# An antibody Fv against a DUF551 domain-containing protein

The starting design is an antibody Fv that sits mainly on loops of its target, a DUF551 domain-containing protein. All structures and effects on binding described here are computed predictions, not laboratory measurements.

Target sequence: MERNIDMGQTVEEAAHFFAESRSSGSALPAYYHGFIAGAEWQAKQSPWISVEERLPECNTEVVIYHEYRFYVGFMYYSMKSIWWRVNEDERTDMIVSEYDFWMPIPDLGE

Starting design: VH: EVQLVQSGAEVKKPGASVKVSCKASGYSITRSVIHWVRQAPGQGLEWMGRIIVRNGRTNYAQKFQGRVTMTRDTSISTAYMELSRLRSDDTAVYYCARYWLKYWGQGTLVTVSS VL: QSVLTQPPSVSEAPRQRVTISCSGSSSNIGSNKVHWYQQLPGKAPKLLIYYDFIRNAGVSDRFSGSKSGTSASLAISGLQSEDEADYYCAAGDNGGTITVFGGGTKLTVL

The two are predicted to dock like this:
């Protein structure tokens, strides 16, 4: 089940809400501390996503790490492979490597 | 080019546990997602779960929840699958695979018999 | 038993065309990509088609994949005796965090 965590909530407020929604009595501290540990673990994770773990949606602009270089571009499929296209003024296509990473374009607000 | 080499066949009694290893040859598995799939004799493929090696997170098929544990040791590029409380219908070939099940290990036969 | 439904067997004459169906639901095929595997006796499965229709390197263009709604199909044209094998479909489920398989289809070339 997906949890909605309000961007304005502190992690402690969310953990308390989660623990109360899932338990009462003696189990509540375990849920609280589990939520805190999970949130702390997530905060330490790189925003980069391995292509082995998950691919971005096609035709969605993302930041790409490919062969020690960074690009902005999108993924598309052909009958023979999965490709990155990086730069709409030219057809610079690179085959997606199993060693590639990507991340969503950051939303810097507004 | 990338090979997944699994540990050898095992014979176990009901109630025991088995731990199968899957070693990546020629590269580090740190970027990999390792899946475990089994196949009982004469039966189809059955997905057991996966481990995201980079962070250790796992997802297990509901059928194996509570009996399966998937772990890894990045220092030796090896993933593990442990299945506990074995019964005769756990007799199967156990495969590791990666990159959306594109690269497969050779399989490990686990026989559970009295 | 299997989450995805495949016919247990199909057969067809040499040089003809066969289609193997794979039926699922909105949570798997309807929301995730489908992959197809060939398994020869005594061998590990071999990836044929990934991401619905992309042919793996080295796979003959006699193999093609397609998807519509919650169903997918593998088509094999110009059937040859070496195509005799078991064929499995697979798809992500539960937001792509797990994988489900079809029950497998034994192809016989008569």
């Amino acid at each position: 089940m997906e949890r909605n965590i309000d961007m304005g909530q502190t992690v402690e407020e969310a953990a308390h809400f989660f623990a109360e929604s899932r338990s009462s009595g003696s189990a509540l501290p375990a849920y609280y501390h589990g939520f805190i540990a999970g949130a702390e673990w997530q905060a330490k994770q790189s925003p980069w996503i391995s292509v082995e773990e998950r691919l971005p949606e096609c035709n969605t602009e993302v930041v790409i790490y490919h062969e020690y270089r960074f690009y902005v571009g999108f993924m598309y499929y052909s009958m023979k492979s999965i490709w990155w296209r990086v730069n709409e003024d030219e057809r610079t296509d690179m085959i997606v490597s199993e060693y590639d990473f990507w991340m969503p374009i950051p939303d810097l607000g507004e | 080019e990338v090979q997944l080499v699994q540990s050898g066949a095992e014979v176990k009694k009901p109630g025991a546990s088995v731990k199968v290893s899957c070693k990546a040859s020629g590269y580090s598995i740190t970027r990999s997602v390792i899946h475990w799939v089994r196949q009982a004799p004469g039966q189809g493929l059955e997905w057991m779960g996966r481990i995201i090696v980079r962070n250790g997170r796992t997802n297990y098929a509901q059928k194996f929840q509570g009996r399966v544990t998937m772990t890894r040791d990045t220092s030796i590029s090896t993933a593990y699958m442990e299945l506990s409380r074995l019964r005769s219908d756990d007799t199967a070939v156990y495969y590791c695979a990666r990159y959306w099940l594109k690269y497969w290990g050779q399989g490990t036969l686990v026989t559970v018999s009295s | 038993q299997s989450v995805l439904t495949q016919p247990p067997s199909v057969s067809e004459a040499p040089r003809q065309r066969v289609t193997i169906s794979c039926s699922g639901s909105s949570s798997n095929i309807g929301s995730n990509k489908v992959h197809w595997y060939q398994q020869l006796p005594g061998k590990a499965p071999k990836l044929l088609i990934y991401y619905d229709f992309i042919r793996n390197a080295g796979v003959s263009d006699r193999f093609s994949g397609s998807k519509s709604g919650t169903s997918a199909s593998l088509a094999i044209s110009g059937l040859q005796s070496e195509d005799e094998a078991d064929y499995y479909c697979a798809a992500g489920d539960n937001g792509g965090t797990i994988t489900v398989f079809g029950g497998g289809t034994k192809l016989t070339v008569l």

Residues are numbered sequentially along each chain, not by an antibody scheme.

The heavy chain covers an acidic patch. Heavy Arg98 forms salt bridges with target Glu52 and Glu98, the backbones of heavy Val33 and Tyr99 hydrogen bond to target Glu52, and heavy Tyr103 hydrogen bonds to target Glu98. Nearby, heavy Arg31 lies against target Tyr99 and Phe101.

The light chain meets a more hydrophobic surface. Light Tyr50, Tyr51, Phe53 and Ile54 spread over target Leu55 and the stretch from Tyr77 to Ile82, while light Arg55 pairs backbone to backbone with target Met79. Heavy Trp100 also reaches this surface.

Each mutant is compared with its parent, the best design up to that point.

## Around target Glu52 and Glu53

Carrying heavy S32Y, heavy I52V and light I54V, the Fv is predicted to be a weaker binder than the parent. In the parent, heavy Ser32 grazes target Glu52, heavy Ile52 rests on target Glu53, and light Ile54 fits against target Tyr77, Lys80, Ser81 and Ile82. Each valine removes a carbon from a packed side chain, and the tyrosine adds bulk. Any of these could be responsible, and the mutant has no reliable pose to distinguish them. None is kept.

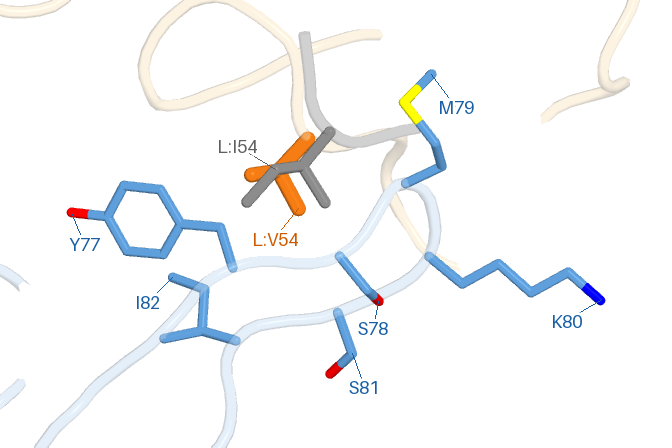
Light I54V, laid onto the parent's pose, with the old side chain in gray, the new one in orange and target Tyr77 through Ile82 in blue. In every panel, a dashed line is a polar contact in that particular model; the text follows the consensus of the predictions, so the two can differ.

If the Fv undergoes heavy R50G, its complex with the target is expected to form less readily. Heavy Arg50 only brushes target Glu53, and the mutant cannot be placed with confidence, so direct contacts explain little. The arginine may supply useful positive charge near the acidic patch, or glycine may loosen the base of heavy CDR2. Arginine stays.

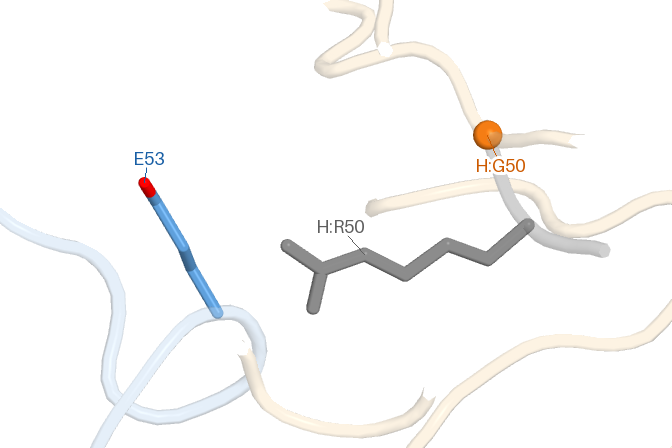
Heavy R50G beside target Glu53.

Were the Fv to take on heavy S32F, the predicted result would be essentially no change in binding. The phenylalanine ring lies against target Glu52, which serine hardly reaches. Added contact need not mean added affinity, perhaps because a nonpolar ring offers little to a charged side chain. The parent is retained.

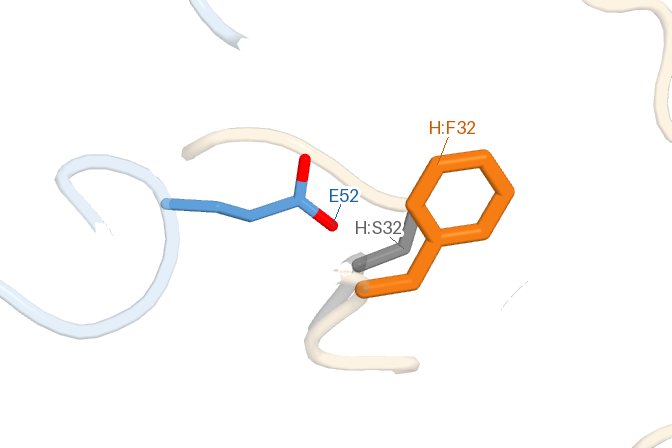
Heavy S32F beside target Glu52.

## Light CDR2 and the heavy-chain loops

Together, heavy R31M and light F53Q hurt predicted binding. Heavy Arg31 hydrogen bonds to the backbone of target Tyr99, lies against that residue and Phe101, and bonds through its own backbone to target Ser50. Light Phe53 covers target Tyr77 and Met79. No dependable pose emerges, but methionine cannot donate arginine's side-chain hydrogen bond, and glutamine is probably a poorer partner for an aromatic ring and a thioether. Either could account for the loss, and both are dropped.

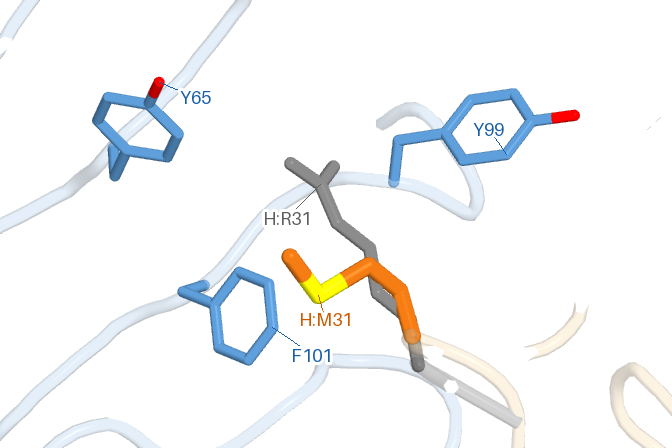
Heavy R31M with target Tyr65, Tyr99 and Phe101.

With light Y50V and I54Y, the Fv is modelled as a weaker binder than the parent. Light Tyr50, a framework residue, leans on target Ile82, and light Ile54 nestles against the same residue and the loop before it. Valine may fall short of the target, while tyrosine may be too large for the isoleucine's place. The mutant's position is too uncertain to check either idea, and the parent stands.

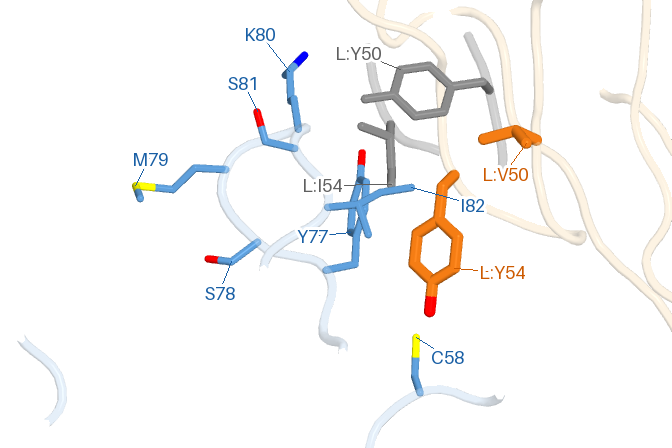
Light I54Y and Y50V with target Cys58 and Tyr77 through Ile82.

If the Fv undergoes heavy N55R and light R55I, the complex is predicted to form more readily. Heavy Asn55 has no consistent partner on the target, whereas arginine lies along target Glu53, forms a salt bridge with it and hydrogen bonds to the backbone of target Trp48. Light Ile55 keeps the bond to target Met79, which uses only main-chain atoms. The new contacts suggest that the heavy substitution matters more, although neither is tested alone. Both pass into the new parent.

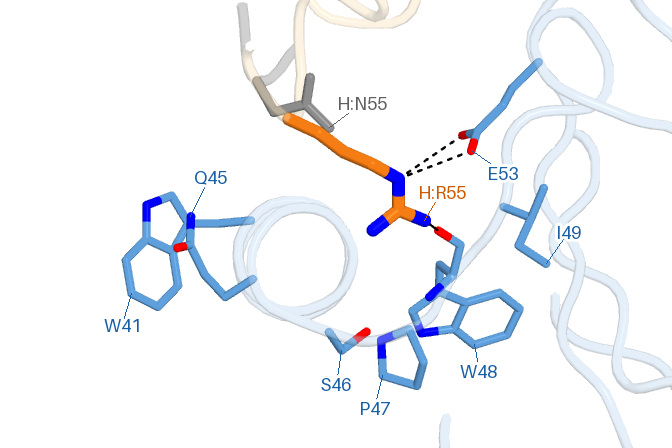
Heavy N55R with target Trp48, Glu53 and neighbouring residues.

Were this new parent to take on heavy S32F, computed binding would stay about the same. The ring again turns a marginal contact with target Glu52 into a fuller one, and heavy Arg98 now also packs against that glutamate. The closer fit brings no evident benefit, so serine remains.

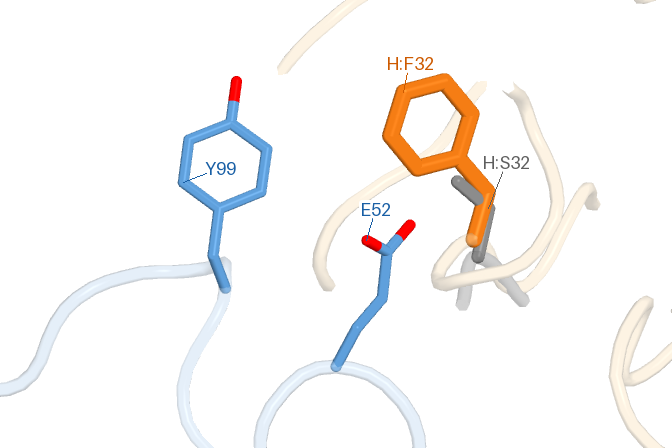
Heavy S32F with target Glu52 and Tyr99.

The combination of heavy S32P, heavy Y99H and light I54V hurts predicted binding severely. In the parent, heavy Tyr99 lies against target Glu52 and Glu98 and bonds to the former through its backbone. Histidine offers a smaller ring there. Proline replaces a serine that scarcely meets the target, but could distort the backbone beside heavy Val33, another partner of target Glu52. Light Val54 would also offer less surface to the target's Tyr77 to Ile82 stretch. With no trustworthy pose, these causes cannot be separated, and the mutant is discarded.

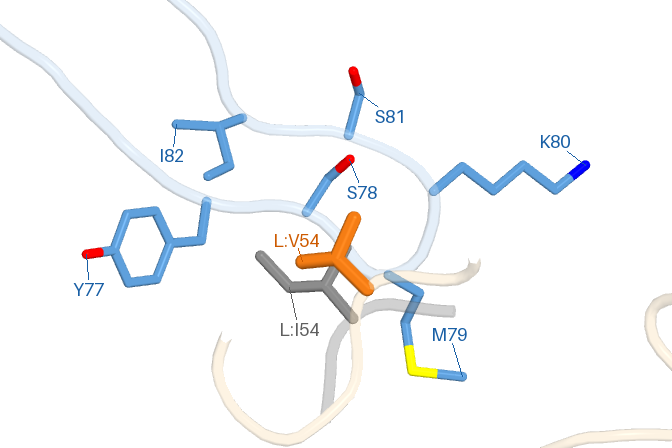
Light I54V against target Tyr77 through Ile82.

Carrying heavy R55N and light I54V, the Fv is expected to be a far weaker binder than the parent, which is kept. The mutant finds no convincing pose. Asparagine cannot form the salt bridge to target Glu53 and probably cannot reach target Trp48, while valine shortens a well-packed light-chain residue. This fits an important role for heavy Arg55, but light I54V also appears in two earlier weaker mutants and may share the blame.

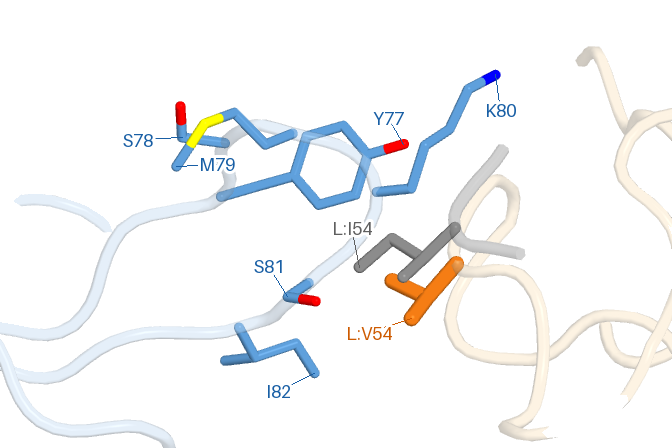
Light I54V with target Tyr77, Ser78, Met79, Lys80, Ser81 and Ile82.

If the Fv undergoes light Y51L, its complex is predicted to form more readily. Tyrosine contacts target Leu55 and Tyr77. Leucine keeps both and adds target Ile82, which light Ile54 gives up. A branched aliphatic side chain seems to fit this hydrophobic cluster better than a flat ring with a hydroxyl. The gain belongs to this one substitution, and it is carried forward.

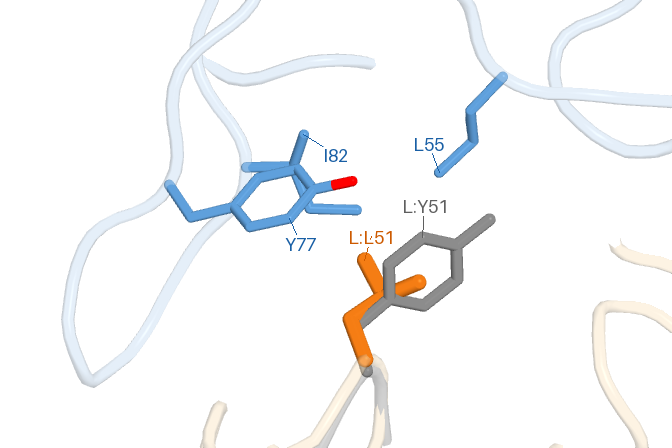
Light Y51L among target Leu55, Tyr77 and Ile82.

## Heavy CDR1 and its surroundings

Were the Fv to take on heavy V33F, heavy Y103E and light G95S, the result would be a large predicted loss of binding. Heavy Val33 sits against target Glu52 and Glu53, where phenylalanine could crowd its backbone hydrogen bond. Heavy Tyr103 only skims target Glu98 in this parent, but glutamate would bring like charges together. Light Gly95 makes no lasting target contact. The heavy substitutions are therefore the likelier causes, though there is no reliable pose to confirm it. All three are dropped.

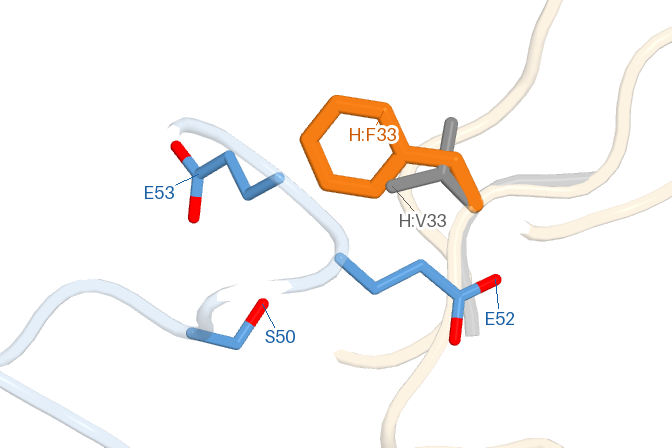
Heavy V33F, laid onto the parent's pose, with target Ser50, Glu52 and Glu53.

The heavy Y27F substitution is roughly neutral for modelled binding. Tyrosine makes a glancing contact with target Tyr99, and phenylalanine makes none that persists. The hydroxyl apparently contributes little, and the parent is unchanged.

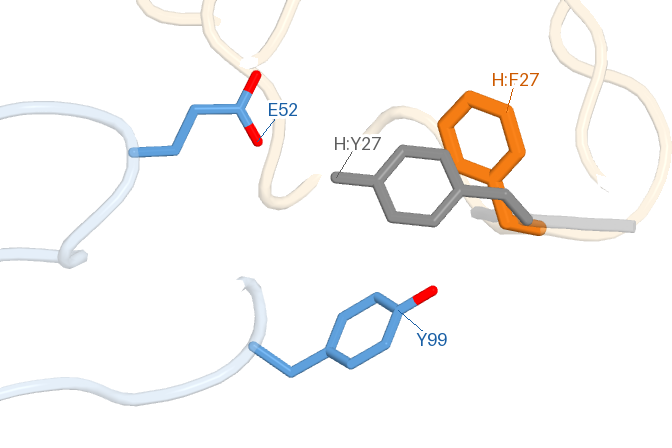
Heavy Y27F with target Glu52 and Tyr99.

Carrying heavy R31N, the Fv is predicted to bind far more weakly than the parent. Arginine here hydrogen bonds to the backbone of target Tyr99 and rests on target Phe101, while the asparagine mutant cannot be confidently placed. In this setting, the shorter, uncharged side chain probably fails to replace those interactions. The mutant is set aside.

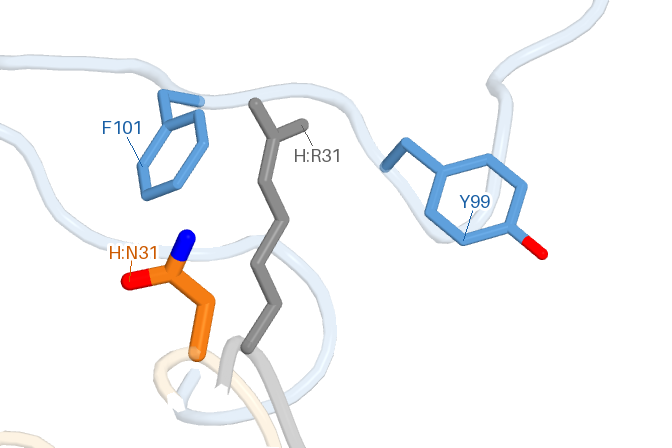
Heavy R31N with target Tyr99 and Phe101.

If the Fv undergoes heavy R31N, S32F and W100M together, the complex is expected to form more readily. Heavy Asn31 loses arginine's bond to target Tyr99, but keeps contact with target Phe101 and bonds through its backbone to target Ser50. Heavy Phe32 covers target Glu52 more fully than serine does. Heavy Met100 just reaches target Ile82, where tryptophan lies against both that residue and Leu55. Elsewhere, heavy Tyr103 settles against target Glu98, and heavy Arg54 leaves target Phe101.

Alone, R31N is strongly unfavorable and S32F is neutral, while W100M has no separate test. Removing the bulky tryptophan might let the altered CDR1 sit differently, but the contacts do not establish why the combination works. All three substitutions enter the parent.

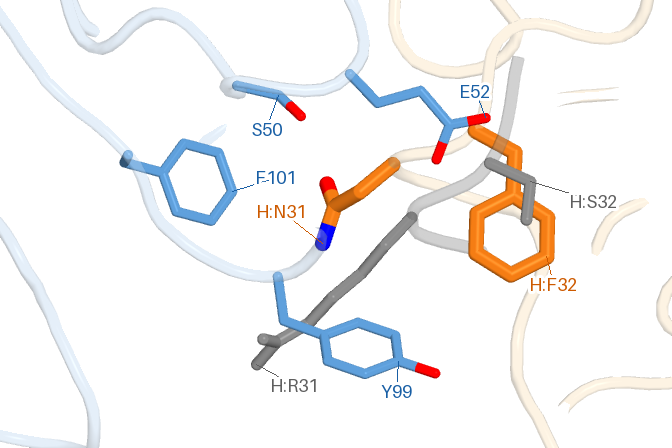
Heavy R31N and S32F with target Ser50, Glu52, Tyr99 and Phe101.

Were the Fv to take on heavy Y27I, the computed result would be an improvement in binding. In this parent heavy Tyr27 lies against target Tyr99, and isoleucine does the same, so the contacts do not explain the gain. A compact branched side chain may fit better beside the remodelled CDR1. The substitution is kept.

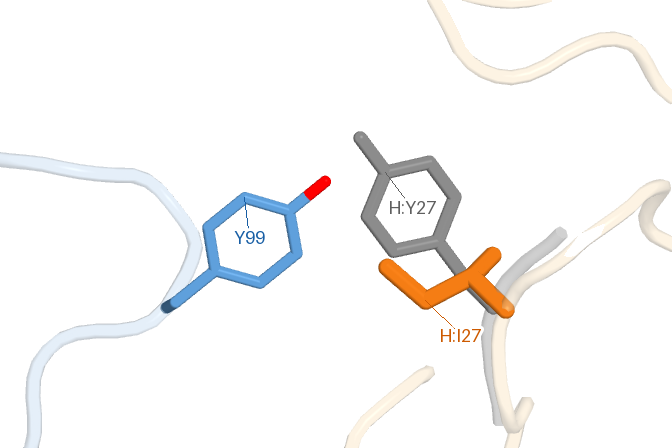
Heavy Y27I beside target Tyr99.

## The whole interface

The best design carries heavy Y27I, R31N, S32F, N55R and W100M with light Y51L and R55I. It is predicted to bind far better than the starting design, although confidence in its modelled interface is only moderate.

Final design: VH: EVQLVQSGAEVKKPGASVKVSCKASGISITNFVIHWVRQAPGQGLEWMGRIIVRRGRTNYAQKFQGRVTMTRDTSISTAYMELSRLRSDDTAVYYCARYMLKYWGQGTLVTVSS VL: QSVLTQPPSVSEAPRQRVTISCSGSSSNIGSNKVHWYQQLPGKAPKLLIYLDFIINAGVSDRFSGSKSGTSASLAISGLQSEDEADYYCAAGDNGGTITVFGGGTKLTVL

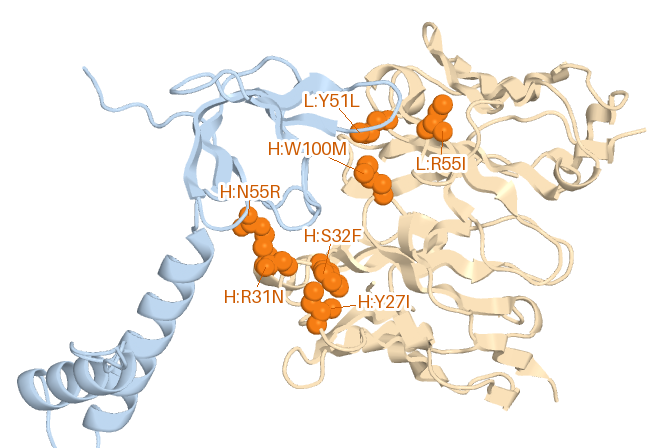
The final complex, with the target in pale blue, the Fv in pale orange and the side chains that differ from the start as orange spheres.

## What the target's surfaces want

At the acidic patch, the predictions favor long, positively charged side chains: heavy Arg98 for target Glu52 and Glu98, and heavy Arg55 for target Glu53 and the Trp48 backbone, with heavy Arg50 retained. Heavy Val33 and Tyr99 supply backbone hydrogen bonds to target Glu52, heavy Ile52 rests on target Glu53, and heavy Tyr103 bonds to target Glu98.

On target Leu55 and Tyr77 through Ile82, they favor hydrophobic packing, with leucine preferred to tyrosine at light 51. Light Tyr50, Phe53 and Ile54 complete that surface, and the backbone of light 55 holds target Met79 with either side chain tried. At target Tyr99 and Phe101, they favor heavy Ile27 and accept heavy Asn31, the latter only in the company of heavy Phe32 and Met100.

The predictions argue against removing heavy Arg50 or changing heavy Arg31 to asparagine in isolation. Less certainly, because the evidence comes from combined substitutions, they also discourage resizing light Ile54, replacing the aromatics at light 50 and 53 or heavy 99, putting proline at heavy 32, enlarging heavy Val33, and placing an acid opposite target Glu98.